The starting design is a 63-residue helical minibinder that lies against the tellurite resistance protein TerB from Azohydromonas. All the structures and binding outcomes described here come from computation, and none has been measured.

Target sequence: MSTDRDTDTPEAMARLIALLIVADTKLDPRELAMLDELDAFGRIGIERTEFMRVASELCEELGERLQQRPWLTLSERALIEAELQTVRDPARRRLVARLGAAVITADGRVQDSERVLFDHLLLRWGLTRADVSQAVREDGAGRAS

Starting design: SIREEFRSLSRRERRRRLDEAYKNLMKAIEKNRKAGGKKRKKVLEANDEFLFYKLEFWDLEDQ

Here is the predicted structure of the unmutated complex.
């Protein structure tokens, strides 16, 4: 992956979201449309065209192997692990997790590799399903925030 | 609880509930587009509810 050393940048957040997309769907138009509907680019502070450039760079880095193995799960945890260290702010982590979940579910189906990467992200960041979804009524019925 | 209720449903009913949440999300998106972006909070709320059902559906399918 990139040797990007900057933390908590729009580019770091974009790389994580793009990694979740690229493994299975190669920037499915429905996933991009969902990012627009959630104002994802504005919320992470990146232009849509810059997100596409970041995602294209990721595709080039992974593309030969991904093209040969459409369900490639080889080293996905290792790939995302390096990027997980680049976003450390708790609020940015929650934002990335919410946008990542929305992206990988946008077409109504989720590939196993997307689920594995997403579950790994939650585990490594100490996030819960409630942090991703605030509509869980059992323990967070009121929307205090 | 909504989680316990969802877990007690058949797979077919869980899928129906998930599909309904997705439909509601699409409606919220369209209403927000017609409102020029002024109803984004409703989109975010509908998305959170959809994600709850989707993540629960995954967990149950994995078991």
């Amino acid at each position: 992956m990139s040797t990007d050393r900057d933390t908590d940048t729009p580019e770091a957040m974009a790389r994580l979201i793009a990694l979740l997309i690229v493994a299975d769907t190669k920037l499915d138009p429905r996933e991009l449309a969902m990012l627009d509907e959630l104002d994802a680019f504005g919320r992470i502070g990146i232009e849509r065209t810059e997100f596409m450039r970041v995602a294209s760079e990721l595709c080039e880095e992974l593309g030969e192997r991904l093209q040969q193995r459409p369900w490639l799960t080889l080293s996905e945890r290792a790939l995302i692990e390096a990027e997980l260290q680049t976003v450390r702010d708790p609020a940015r982590r929650r934002l990335v997790a919410r946008l990542g979940a929305a992206v990988i579910t946008a077409d109504g189906r989720v590939q196993d590799s997307e689920r594995v990467l997403f579950d790994h992200l939650l585990l490594r960041w100490g996030l819960t399903r409630a942090d991703v979804s605030q509509a869980v009524r059992e323990d967070g019925a009121g929307r205090a925030s | 609880s909504i989680r316990e209720e969802f877990r007690s449903l058949s797979r077919r009913e869980r899928r129906r509930r998930l599909d309904e949440a997705y439909k509601n999300l699409m409606k919220a998106i369209e209403k927000n587009r017609k409102a020029g972006g002024k109803k984004r909070k409703k989109v975010l709320e509908a998305n959170d509810e959809f994600l709850f059902y989707k993540l629960e559906f995954w967990d149950l399918e994995d078991q």

The binder's third helix supplies most of the interface. At one end, its R40 forms a salt bridge with target D39, while L44 and N47 rest on target L38. Further along, binder F50, L51 and K54 cover the target helix bearing A101, A102 and T105, and binder W58 and D62 reach target R115. The second helix adds contacts around target M34, E37 and A106, and the first touches target R137.

Each step makes one or more swaps in the baseline, the best binder so far.

## Step 1: E49P

Q: What does E49P do in the middle of the third helix?

A: Predicted binding is greatly reduced. Binder E49 has no lasting contact with the target, yet the variant cannot be placed reliably. Proline lacks the backbone NH that a helix uses for hydrogen bonding, so it probably distorts the main binding helix.

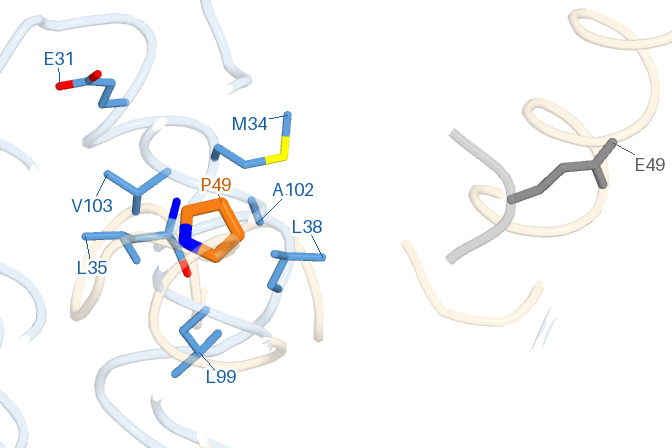
E49P laid onto the baseline pose near target M34, L38 and A102, with the old side chain gray, the new one orange and target residues blue. Only one of the repeated predictions is pictured each time, with dashes for its possible hydrogen bonds; the text counts only contacts that most of the models share.

## Step 2: D59N

Q: How does D59N, trading an acid for its amide late in the third helix, fare?

A: The variant is a poorer predicted binder. Both side chains only graze target R129, so direct contacts do not explain the drop. Losing a negative charge near that arginine may be the cause.

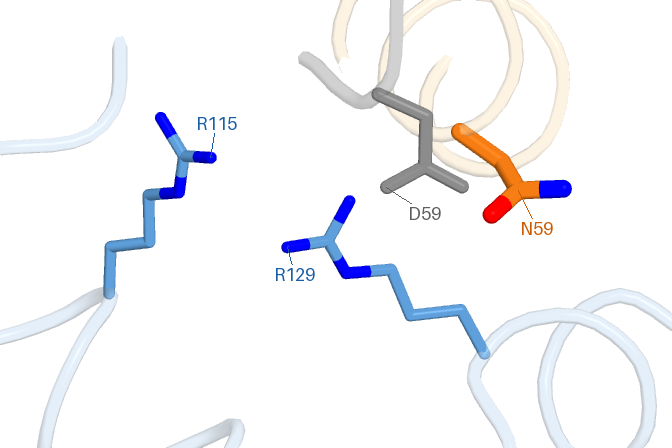
D59N beside target R115 and R129.

## Step 3: E49R

Q: What happens when E49R reverses a charge on the third helix?

A: Predicted binding is essentially unchanged, and the baseline keeps E49. Neither side chain engages the target consistently. This tolerance suggests that proline's effect here comes from the backbone, not from the loss of glutamate.

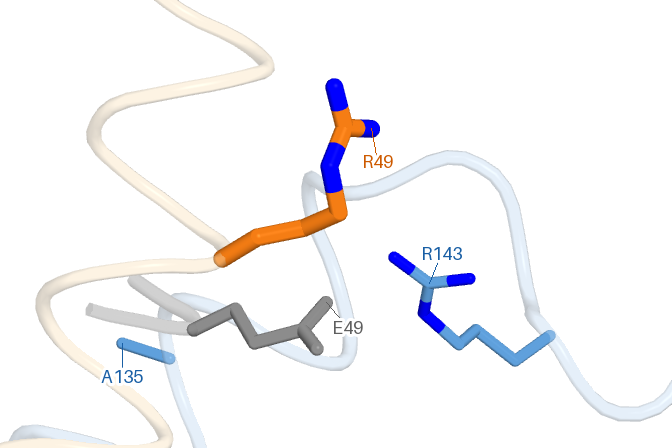
E49R with target A135 and R143.

## Step 4: E49D + D62Y

Q: What follows from E49D + D62Y, which shortens one acid and makes another aromatic?

A: Predicted binding is sharply reduced. Binder D62, near the chain's end, forms a salt bridge with target R115 that tyrosine cannot reproduce, and the variant has no dependable bound arrangement. That bridge is the likelier explanation, although aspartate at binder position 49 could also weaken the helix.

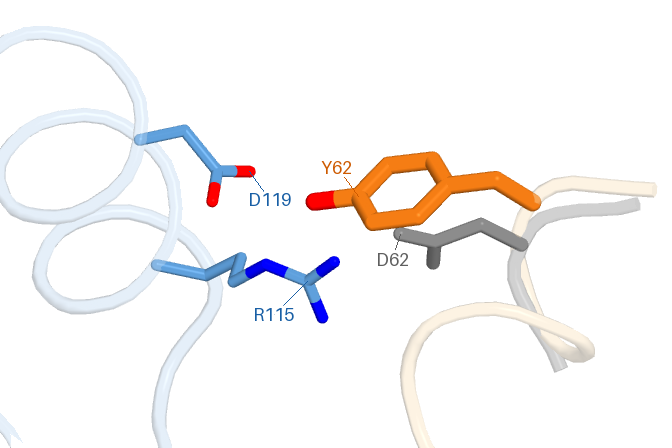
D62Y laid onto the baseline pose near target R115 and D119.

## Step 5: L44V + E45W

Q: How do the adjacent third-helix swaps L44V + E45W turn out?

A: They make a poorer predicted binder. Binder L44 sits against target L38, which the shorter valine hardly reaches. W45 meets target A144 where glutamate had no regular partner, but binder R40 loses its salt bridge to target D39. The new contact apparently fails to offset the losses, though neither swap is tested alone.

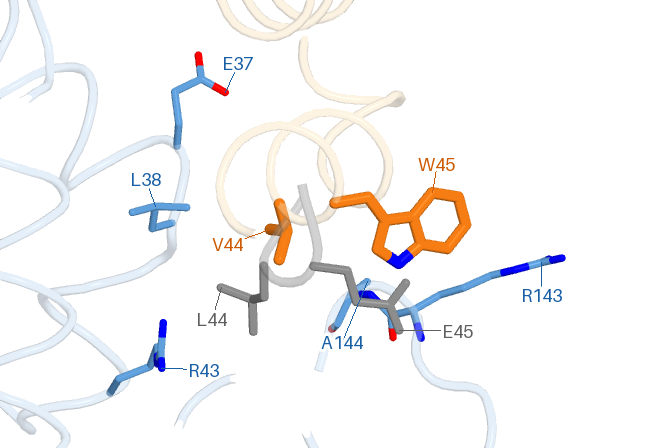
L44V + E45W with target E37, L38 and A144.

## Step 6: L51F

Q: What does a larger hydrophobic side chain, L51F, do midway along the third helix?

A: The result is a far poorer predicted binder. Binder L51 fits against target A101 and A102, whereas the variant's placement is uncertain. Alanines let a partner helix come close, and there is probably too little room for a rigid ring.

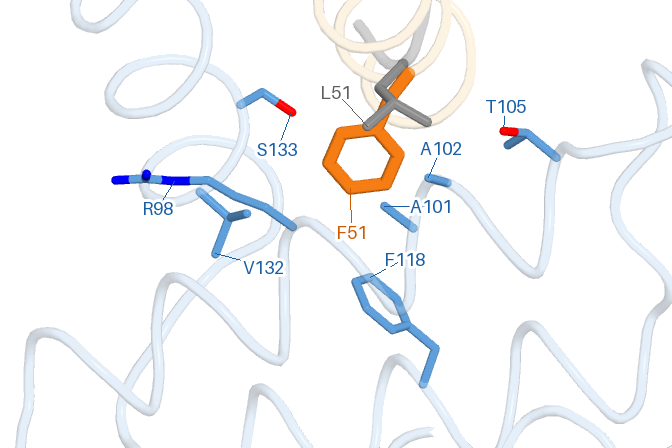
L51F among target A101, A102, T105 and V132.

## Step 7: I2L + N47F

Q: Where does I2L + N47F, changing the first and third helices, leave the design?

A: Predicted binding is reduced. In the baseline, binder I2 touches target R137 and binder N47 touches target L38. The variant yields no trustworthy pose for comparison. Crowding by phenylalanine is plausible, but the leucine may also contribute.

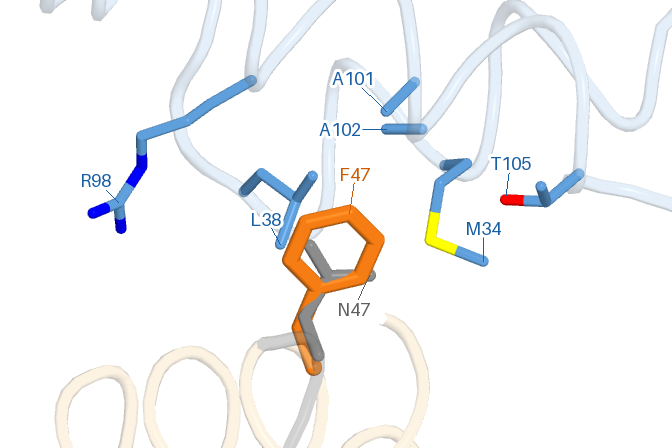
N47F near target M34, L38 and A102.

## Step 8: R40H

Q: What is the effect of R40H, early in the third helix?

A: It gives a poorer predicted binder. Binder R40 lies against target D39 and pairs with its charge, while histidine merely brushes target E37 and D39. Shorter and mostly neutral, histidine seems less suited to this acidic patch.

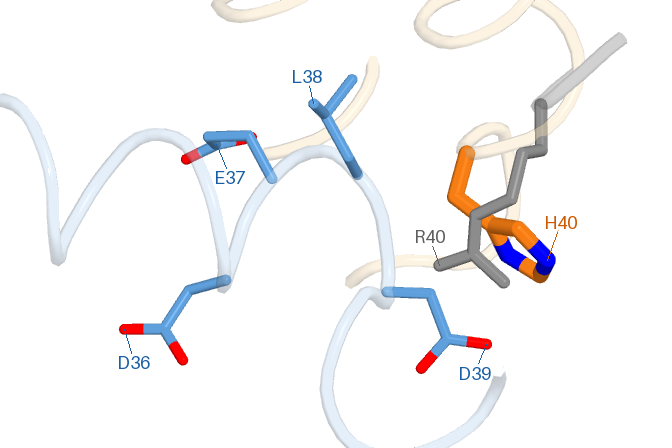
R40H beside target D36, E37, L38 and D39.

## Step 9: R40Y + F50S

Q: What if R40Y + F50S adds one ring to the third helix and removes another?

A: Predicted binding is heavily reduced, and no convincing complex emerges. Tyrosine cannot replace the salt bridge from binder R40 to target D39, and serine offers little of the surface that binder F50 lays on target T105. Either loss, or both, could be responsible.

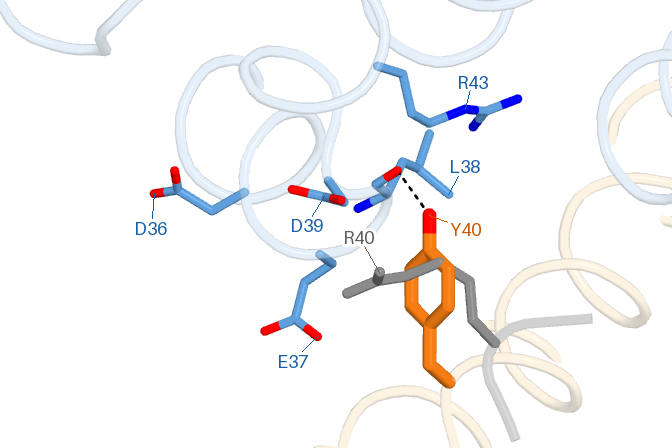
R40Y near target E37, D39 and R43.

## Step 10: W58E + D59N

Q: How does the design respond to W58E + D59N, late in the third helix?

A: It becomes a much poorer predicted binder, with no reliable placement. Binder W58 nestles among target I104, T105, V110, R115 and F118, a largely nonpolar site that a small, charged glutamate would fill badly. D59N, near target R129, costs less on its own, so losing tryptophan probably deepens the drop.

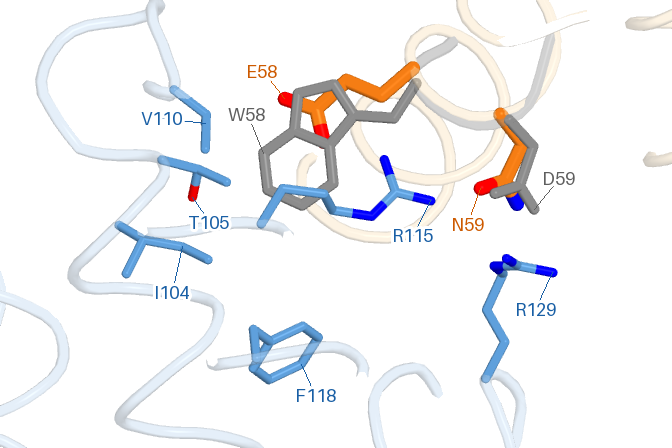
W58E + D59N laid onto the baseline pose among target I104, V110, R115, F118 and R129.

## Step 11: I2T + D59Y

Q: What comes of I2T + D59Y, at opposite ends of the binder?

A: Predicted binding is reduced. Threonine only skims target R137, where binder I2 made firmer contact. Tyrosine gets no better hold on target R129 than aspartate and gives up the complementary charge. Both changes could matter.

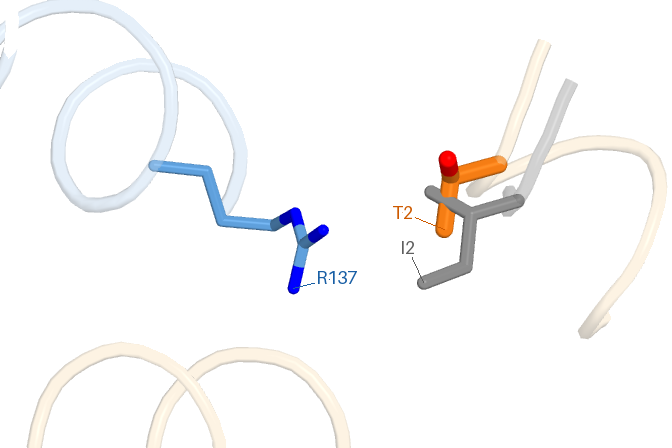
I2T beside target R137, with the old binder laid onto the new pose.

## Step 12: R33L + D59E

Q: What does R33L + D59E do by removing a second-helix charge and lengthening a third-helix acid?

A: This variant is a far poorer predicted binder. Leucine cannot make the salt bridge from binder R33 to target E37, and the modelled complex becomes uncertain. D59E preserves the charge near target R129, which makes R33L the stronger suspect without isolating it.

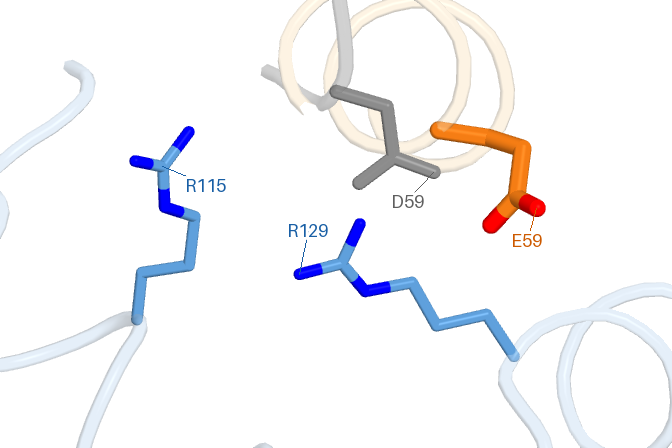
D59E with target R115 and R129.

## Step 13: K54M

Q: What happens when K54M replaces a charged side chain on the third helix with a neutral one?

A: Predicted binding is greatly improved, and K54M enters the baseline. Both lysine and methionine lie against target T105, but methionine offers similar reach without a charge that is costly to shield from water. That may allow a snugger fit: binder Y22 now also presses against target A106, and binder F50 against target G108.

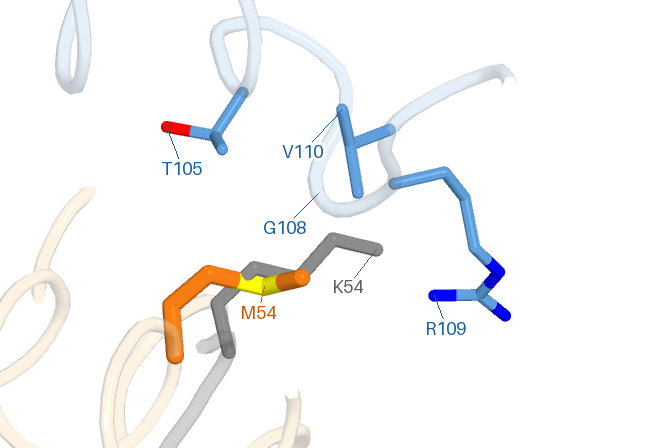
K54M near target T105, G108, R109 and V110.

## Step 14: L18V + E56T

Q: How does L18V + E56T, shortening side chains on the second and third helices, compare with the baseline?

A: It is a better predicted binder, and both swaps carry forward. Binder position 18 has no persistent target contact before or after. Binder E56 hydrogen-bonds to target S133, which threonine only grazes, so the local contacts do not explain the gain. Elsewhere, binder R15 gains a hydrogen bond to the backbone of target G108, and binder D59 settles against target R129. The pair may help by adjusting how the helices sit.

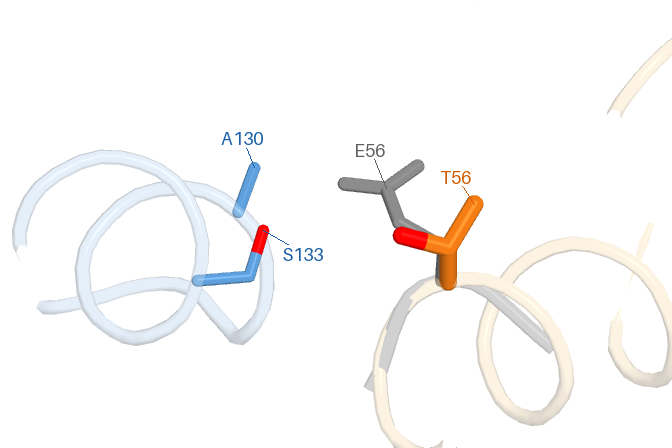
E56T beside target A130 and S133.

## Step 15: R15F + D62A

Q: What results when R15F + D62A makes positions on the second and third helices nonpolar?

A: Predicted binding is strongly reduced. Phenylalanine loses the hydrogen bond from binder R15 to the target G108 backbone and finds no stable partner. Alanine removes the salt bridges that binder D62 now makes with target R115 and R129, leaving only a faint touch on R129. Binder D59 also loses its packing there, although binder F52 gains contact with target S133. The lost polar links probably dominate, but their shares cannot be separated.

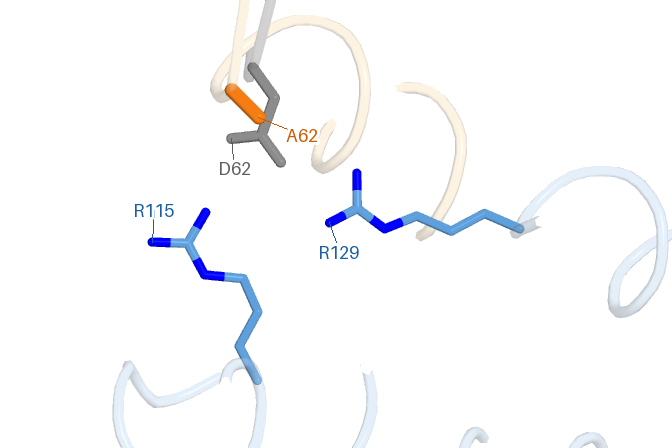
D62A with target R115 and R129.

## Step 16: N47H

Q: What does N47H, placing a polar ring on the third helix, do?

A: Predicted binding is improved, and the swap joins the baseline. Histidine keeps asparagine's contact with target L38 and also reaches target A102. Binder W58 gains contact with target D119, while binder D48 and F52 slip away from target V136 and R137, respectively. A compact polar ring may fill this space well; the larger phenylalanine appears only alongside I2L, so that comparison is tentative.

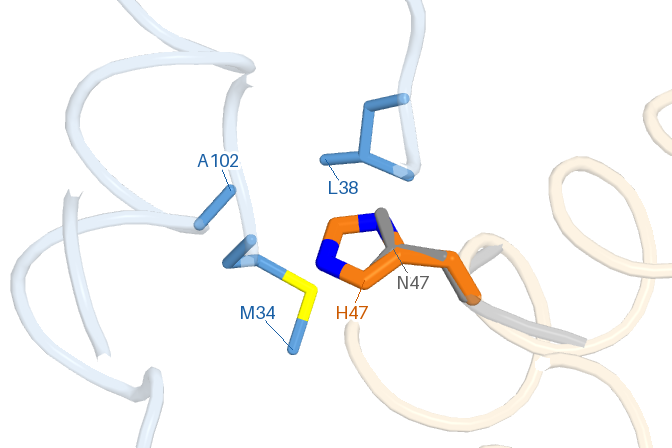
N47H among target M34, L38 and A102.

## Step 17: D48L

Q: How does D48L, replacing a third-helix acid with a hydrophobic residue, fare?

A: It produces a much poorer predicted binder. Binder D48 forms a salt bridge with target R98 and rests on target A135, while the variant has no well-defined position. Leucine is similarly branched but uncharged, which suggests that the charge pairing matters here.

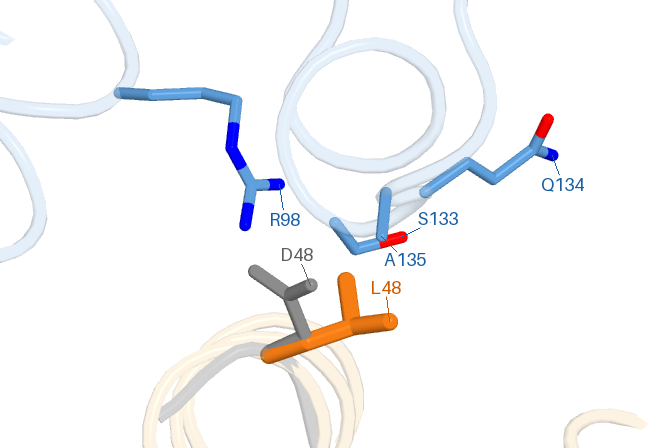
D48L laid onto the baseline pose near target R98 and A135.

## The final design

The best design carries L18V + N47H + K54M + E56T. It is a far better predicted binder than the start, and its interface is modelled with confidence.

Final sequence: SIREEFRSLSRRERRRRVDEAYKNLMKAIEKNRKAGGKKRKKVLEAHDEFLFYMLTFWDLEDQ

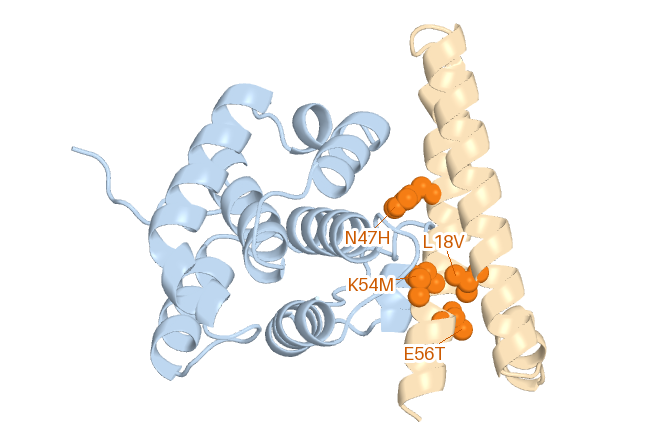
The whole final complex, with the target pale blue, the binder pale orange and the side chains that differ from the start as orange spheres.

## What this target wants

The predictions favor an unbroken helix with a mostly nonpolar face. Binder L44 and H47 cover target L38, L51 fits against target A101, F50 and M54 meet target T105, and W58 occupies the site around target I104, V110 and F118. Single swaps support methionine over lysine at binder position 54, histidine over asparagine at 47, and leucine over phenylalanine at 51.

Around that face, they favor complementary charges: binder R33 and R40 opposite target E37 and D39, binder D48 opposite target R98, and binder D59 and D62 at the target's R115 and R129 patch. Binder R15 and Y22 add hydrogen bonds to the backbone of the target loop at G108 and A106. The evidence is most direct for binder R40, D48 and D59, each changed alone.

The predictions argue against proline in the binding helix, extra bulk at binder position 51, an acid in place of W58, and removal of the paired charges. Trading a charge for a nonpolar side chain is favored at binder position 54, where lysine has no salt bridge to the target, and disfavored at 48, where aspartate has a partner.